# Tuning a minibinder against CsgC

The surface this binder covers consists mainly of two exposed strand edges on CsgC, a curli assembly protein from Hymenobacter. The 63-residue minibinder pairs its second strand with one edge and its third strand with the other. All structures and binding effects described here are computed, not measured.

Target sequence: MHTALLFLVGWAALLGASQAASGPPCRVWLQATPRGNMLELVGNCSSLTGAAGHYRYEMSLERQASGGRSTSQQGGEFDLAAGQSVVLSSTQVNIDGQATYVGHLRIFDAHNVLLAQDSVRHTPDNK

Starting binder: GAIVEVELREGDDRVIQRLWVDPDYPQLTVYVLDFPDGIRSILIVRVAPDGSVRLEYERERIN

Computed backbone of the complex, before any changes:
Amino acid sequence: MHTALLFLVGWAALLGASQAASGPPCRVWLQATPRGNMLELVGNCSSLTGAAGHYRYEMSLERQASGGRSTSQQGGEFDLAAGQSVVLSSTQVNIDGQATYVGHLRIFDAHNVLLAQDSVRHTPDNK
Amino acid sequence: GAIVEVELREGDDRVIQRLWVDPDYPQLTVYVLDFPDGIRSILIVRVAPDGSVRLEYERERIN
């Protein structure tokens, strides 16, 4: 009769599970799409948790082109349901082949802690 | 939410902004255009929690 060793130590994993660092509660991204002589910049936010959240966003676009320079900044509070995706803003500006632009999108919690961000940048390429 | 669309044109420059807005929370956009002739155009769009929109537009010479 062979007796198997049945007593194993299995507790190390339990102590670490409750302390796992969570990632950000949402994901944001910018989509910059040139369409002819216009640039469209779209700011997106998607929930990464199973809980609703309340946030504030800031979105900016700075553009330099032959016709001038423009800056937009927008923001506001919003609710994001569990699993929800939302388009926060869309901005269209004229561009040309020598345009430069920089876009930013930042999400904050109620305590103004930065939770997530994205940026896009374009400078003219000679070739 | 509501969609608010605002268009600013000055000379050959054109900006169209669309805001997807939660009507329960106010939203603010400030748009500044600087033109080569030294003119600055400023557009302020305020969206109130009831969905109403207020526009303020001004032009100034910066040189």

Each trial mutates the best design so far. Mutated residues always belong to the binder.

## 1. Position 28

Leucine 28, on the third strand, goes to glutamate. The leucine makes a backbone hydrogen bond with target Gly75. The variant is a better predicted binder, and Glu28 is kept. That bond persists and binder Gln17 gains one to the backbone of target Ser90, but no contact of the glutamate side chain explains the gain.

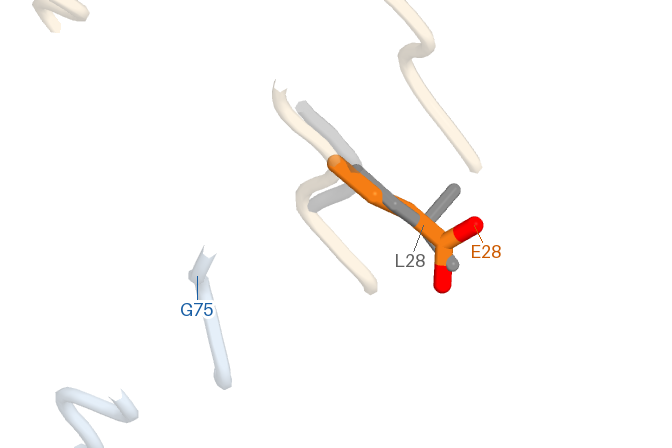
Leucine 28 to glutamate near Gly75, with the old side chain gray, the new one orange and target residues blue. The close-ups each come from a single predicted structure, whose polar contacts are dashed; the discussion ignores those that don't recur across predictions.

## 2. Position 29

Threonine 29, resting against target Gln74, changes to arginine. The modelled interface deteriorates. Arginine reaches target Tyr57 and Gly76, but the binder shifts and the third strand's backbone pairing is rearranged, suggesting that the long side chain fits poorly.

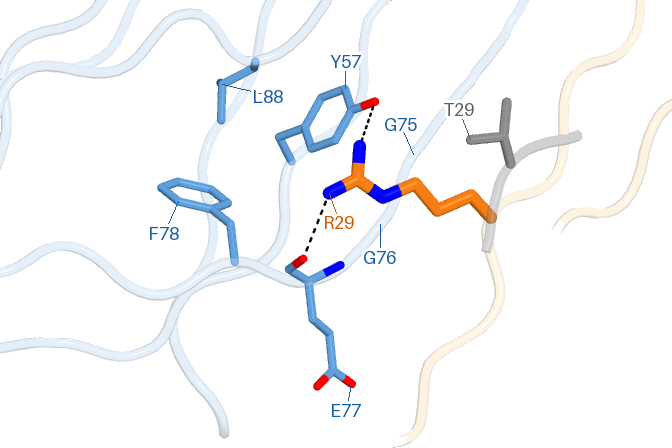
Threonine 29 to arginine near target Tyr57 and Gly76, with the old binder laid onto the new pose.

## 3. Positions 13 and 32

This trial combines aspartate 13 to leucine with valine 32 to serine. Asp13 forms a salt bridge with target Arg63 and a hydrogen bond to Asn94, while Val32 pairs with the backbone of target Thr71. The prediction hardly moves, and neither mutation is kept. Leu13 trades its polar contacts for one with target Ser70, and Ser32 retains the pairing, so the salt bridge seems dispensable.

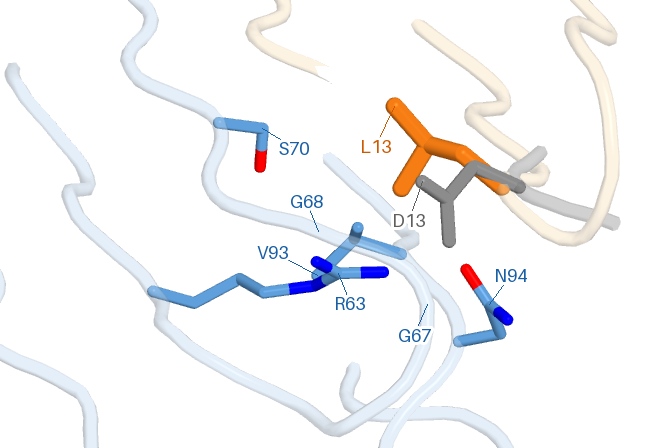
Aspartate 13 to leucine near target Arg63, Ser70 and Asn94.

## 4. Position 20

Tryptophan 20, on the second strand, lies across target Val87, Ser89 and Ser90 and is mutated to proline. The variant comes out far ahead in the prediction, so Pro20 is carried forward. It sits against target Leu88, while binder Asp13 and Gln17 lose hydrogen bonds. A compact, rigid ring may fit here better than a bulky indole.

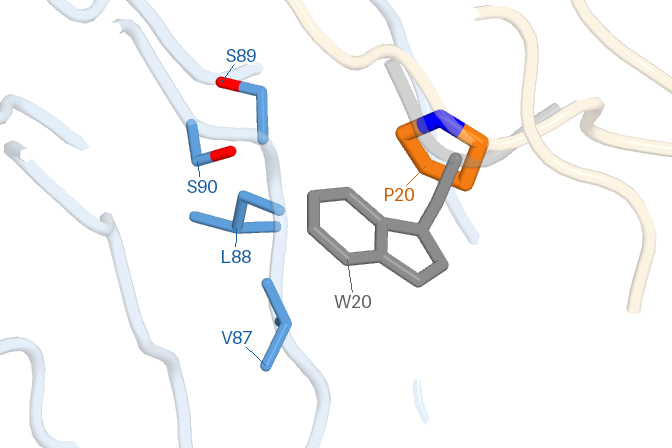
Tryptophan 20 to proline beside target Val87 through Ser90.

## 5. Position 25

Next is tyrosine 25 to glutamine. This loop residue nestles against target His54, Glu77, Phe78 and Asp79, hydrogen bonding to the histidine and aspartate. The result is a much poorer predicted binder. Glutamine touches only Glu77, probably because it lacks the ring's broad surface.

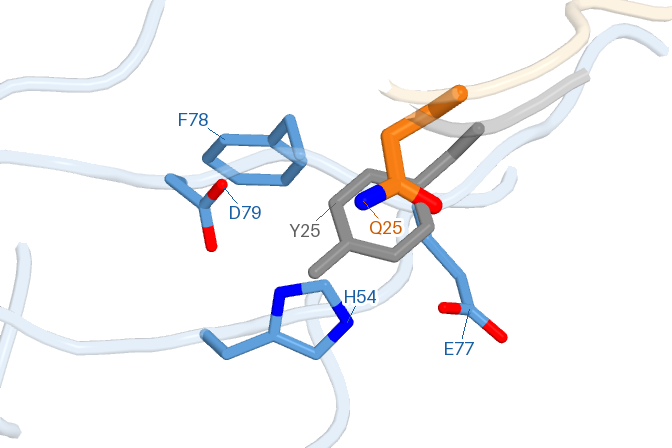
Tyrosine 25 to glutamine near target His54 and Glu77 through Asp79.

## 6. Position 18

Arginine 18, whose backbone pairs with target Ser90, goes to methionine. This is inferior by the score. The pairing survives and hydrogen bonds appear elsewhere, so the contacts leave the decline unexplained.

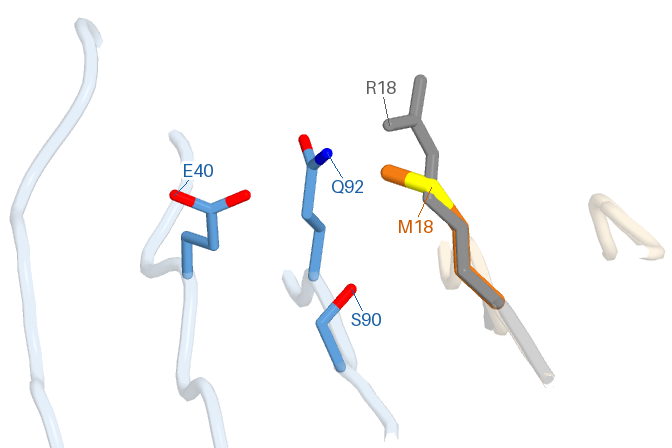
Arginine 18 to methionine near target Glu40, Ser90 and Gln92.

## 7. Position 29

Threonine 29 to leucine alters the side chain lying against target Gln74. It comes out behind in the prediction, although leucine touches the same residue. Since arginine also fares worse, a small, beta-branched residue may suit this strand position.

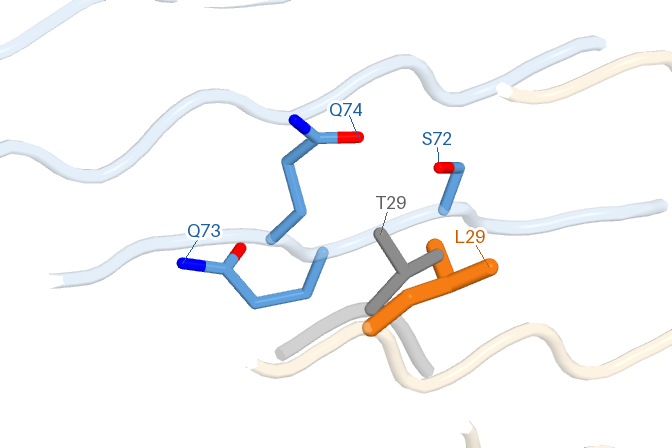
Threonine 29 to leucine beside target Ser72 through Gln74.

## 8. Position 25

Tyrosine 25, on the target patch around His54 and Asp79, changes to glutamate. The modelled interface deteriorates sharply. Glutamate contacts only target Glu77, where repulsion between like charges probably compounds the loss of the ring.

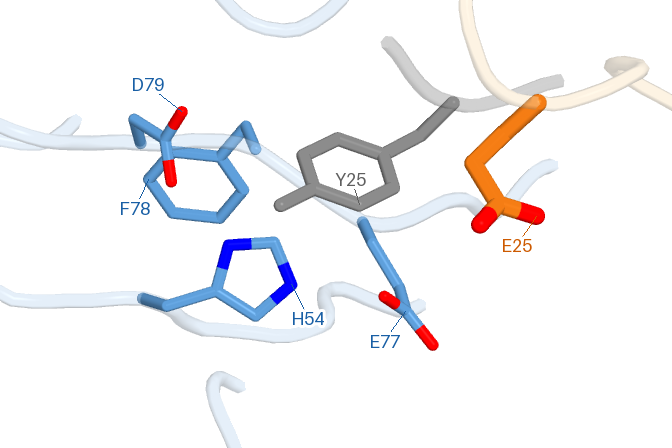
Tyrosine 25 to glutamate near target His54, Glu77 and Asp79.

## 9. Position 32

Valine 32, paired through its backbone with target Thr71, is mutated to tyrosine. The variant is a poorer predicted binder. The ring adds packing against Thr71 and the pairing holds, so the contacts offer no clear cause.

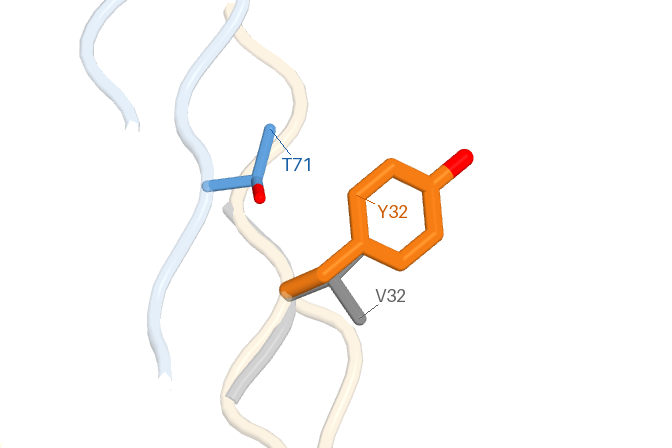
Valine 32 to tyrosine beside target Thr71.

## 10. Position 27

Glutamine 27, early in the third strand, goes to leucine. The glutamine covers target Gly76 and hydrogen bonds to the backbone of Glu77. By the score, the variant is inferior. Leucine meets target Tyr57 instead, and its inability to make that hydrogen bond is a likely cost.

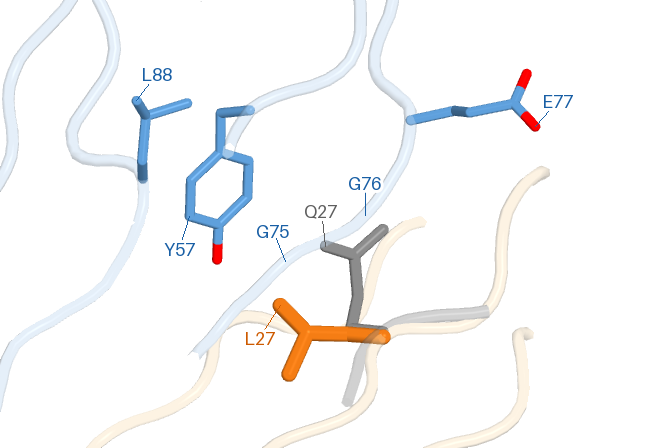
Glutamine 27 to leucine near target Tyr57, Gly76 and Glu77.

## 11. Position 31

Tyrosine 31 to histidine replaces a ring that touches target Ser70 and Ser72 and hydrogen bonds to the former. The designs are about level in the prediction, so tyrosine stays. Histidine bonds to Ser72, perhaps offsetting what is lost.

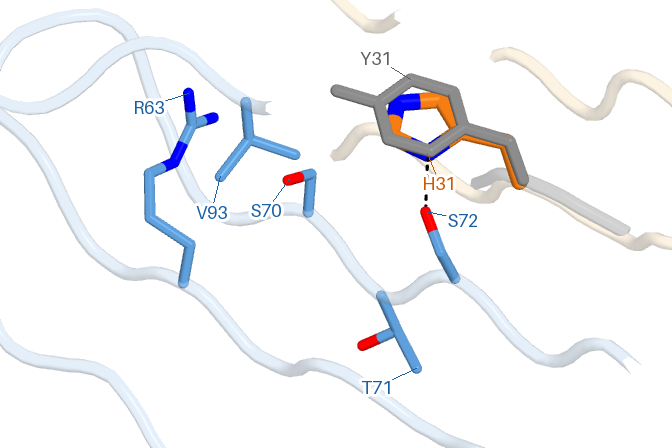
Tyrosine 31 to histidine near target Ser70 and Ser72.

## 12. Positions 25 and 31

Tyrosine 25 to asparagine comes with tyrosine 31 to serine. The first ring covers the target's His54 patch, the second its Ser70 and Ser72. The pair falls behind in the prediction. Asn25 reaches only target Glu77, and Ser31 just grazes target Thr71 and Ser72. Losing Tyr25 is a plausible cause, though this trial does not isolate it.

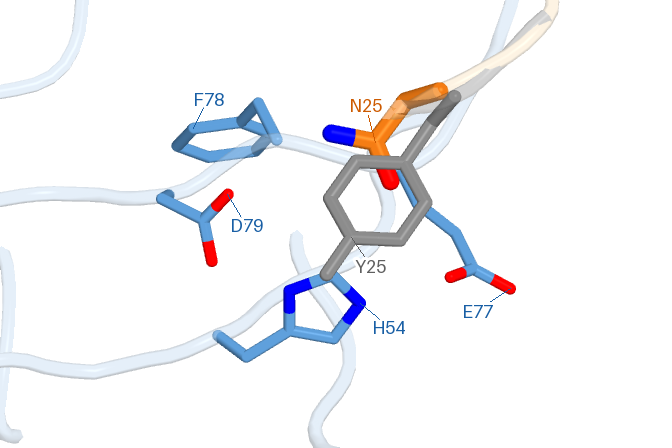
Tyrosine 25 to asparagine near target His54 and Glu77 through Asp79.

## 13. Position 16

Isoleucine 16, on the second strand, both pairs with and leans against target Gln92. Changing it to alanine gives a far poorer predicted binder. The backbone bond remains but the packing disappears, suggesting that isoleucine's bulk, and perhaps its preference for strands, matters.

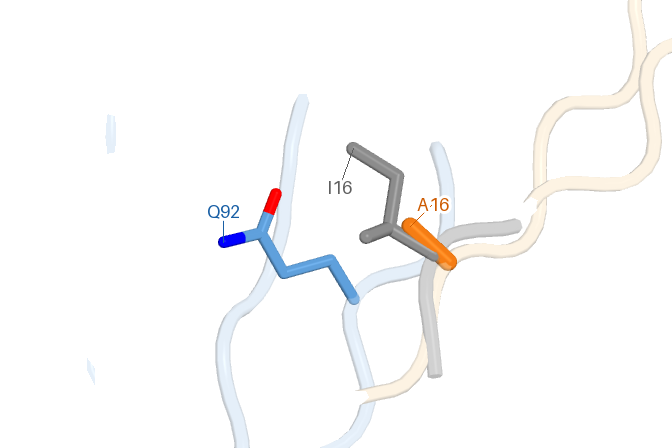
Isoleucine 16 to alanine beside target Gln92.

## 14. Position 18

Arginine 18, the backbone partner of target Ser90, now goes to tyrosine. This is far inferior by the score. The ring settles against target Ser90 and Gln92, while binder Ile16 loses its packing there. Tyrosine may crowd its neighbour and, like methionine, removes a possibly useful positive charge.

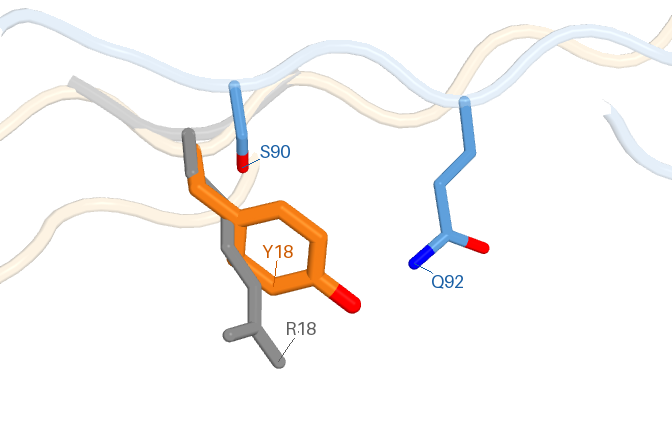
Arginine 18 to tyrosine near target Ser90 and Gln92.

## 15. Positions 31 and 33

The mutations are tyrosine 31 to phenylalanine and leucine 33 to phenylalanine. Both old residues touch target Ser70, and the tyrosine also meets Ser72. The modelled interface deteriorates. Together the new rings span target Gly67 through Ser72 but make no hydrogen bond to Ser70. This polar stretch may reward extra aromatic surface poorly, though neither mutation can be blamed alone.

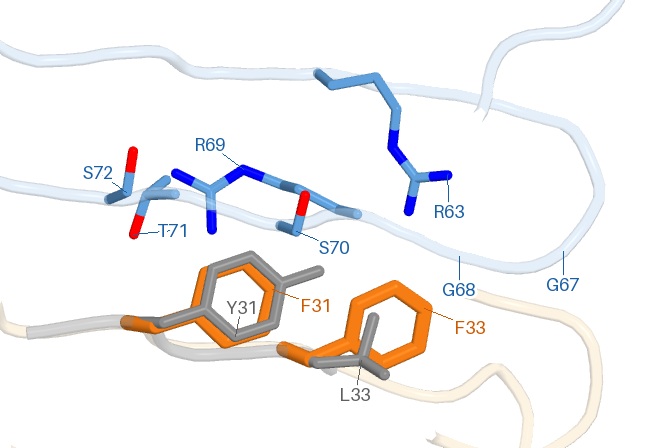
Tyrosine 31 and leucine 33, each to phenylalanine, along target Gly67 through Ser72.

## 16. Positions 20 and 25

Proline 20 to arginine accompanies tyrosine 25 to proline, replacing the residues against target Leu88 and the His54 patch, respectively. The variant comes out far behind in the prediction. Arg20 only brushes target Val87 and Leu88, and Pro25 scarcely reaches target Glu77. Lost packing at either site could be responsible.

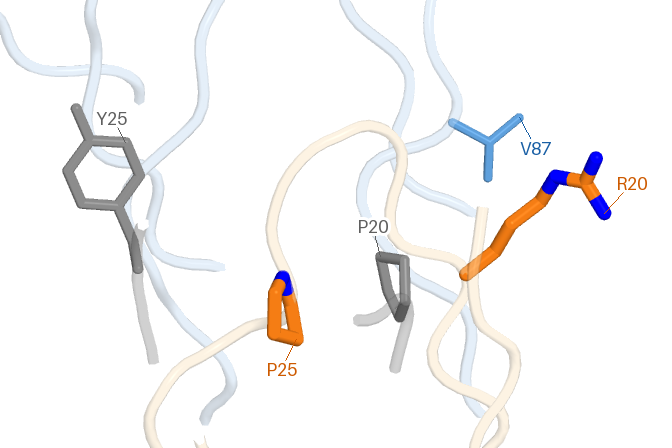
Tyrosine 25 to proline and proline 20 to arginine, with target Val87 and the old binder laid onto the new pose.

## 17. Positions 27 and 32

Glutamine 27 to histidine joins valine 32 to glutamine. Gln27 contacts target Gly76 and the Glu77 backbone, and Val32 pairs with target Thr71. Predicted binding is essentially unchanged, and neither mutation is retained. Both replacements preserve those contacts, which suggests histidine can supply the hydrogen bond that leucine cannot.

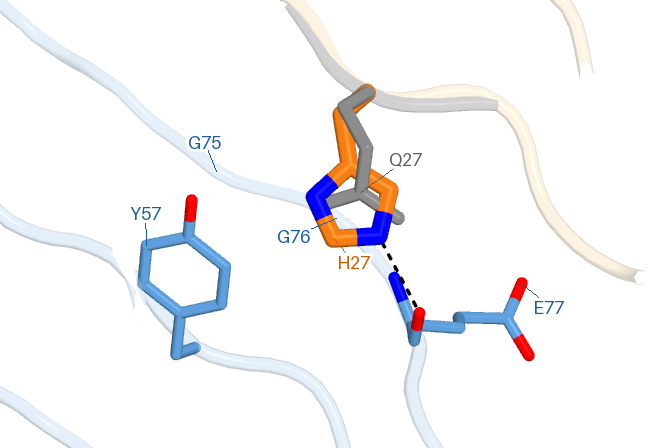
Glutamine 27 to histidine near target Gly76 and Glu77.

## 18. Positions 13 and 31

Aspartate 13 to glutamine is paired with tyrosine 31 to isoleucine. Asp13 forms a salt bridge with target Arg63, and Tyr31 lies over target Ser70 and Ser72. The modelled interface improves, and both mutations are kept. Gln13 hydrogen bonds to target Arg63 and the Gly67 backbone while resting on Gly67 and Gly68. Ile31 only skims target Thr71 and Ser72. Glutamine's reach or isoleucine's strand preference may help, but their effects cannot be separated.

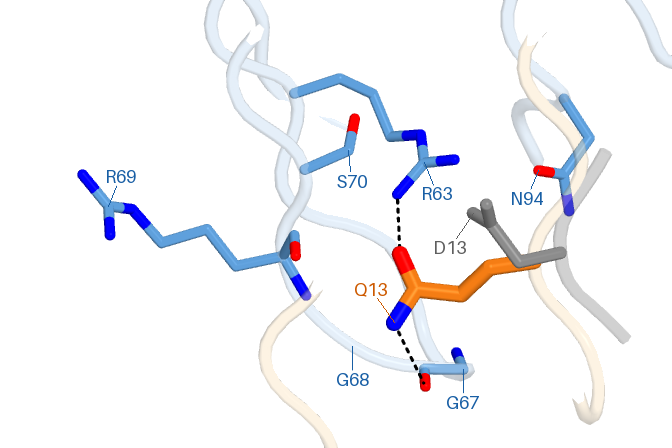
Aspartate 13 to glutamine near target Arg63, Gly67 and Gly68.

## What this target wants from a binder

The best design overall comes from trial 18 and carries Gln13, Pro20, Glu28 and Ile31. It is a far better predicted binder than the start, with a confidently modelled interface.

Final binder: GAIVEVELREGDQRVIQRLPVDPDYPQETVIVLDFPDGIRSILIVRVAPDGSVRLEYERERIN

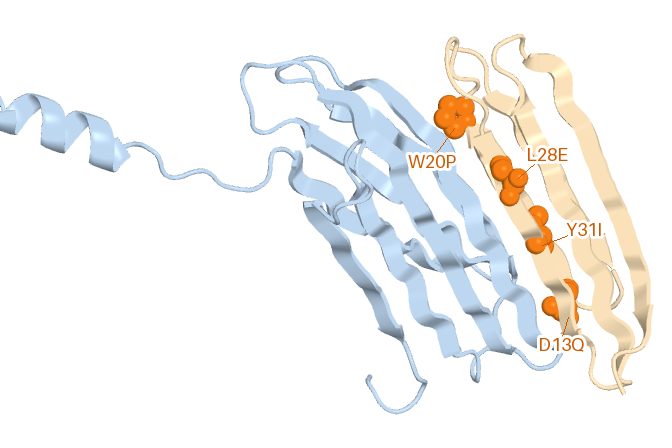
The final complex, with the target pale blue, the binder pale orange and side chains that differ from the start as orange spheres.

The predictions favor backbone pairing along both target edges: binder positions 14, 16 and 18 with target Asn94, Gln92 and Ser90, and binder positions 28, 30, 32 and 34 with target Gly75, Gln73, Thr71 and Arg69.

Among binder side chains, they most strongly favor tyrosine at 25 for its ring and hydroxyl, a bulky isoleucine at 16 and a compact proline at 20. They also prefer arginine at 18, a hydrogen-bonding residue at 27, glutamate over leucine at 28 and a small threonine at 29. Gln13 and Ile31 are favored as a pair.

The changes to avoid, by these predictions, are replacing Tyr25 or Arg18, shrinking Ile16, enlarging Thr29 and making position 27 hydrophobic. Extra aromatic contact is no guarantee either, since variants with new rings at 18, 32 or 33 touch more of the target at those positions yet come out behind.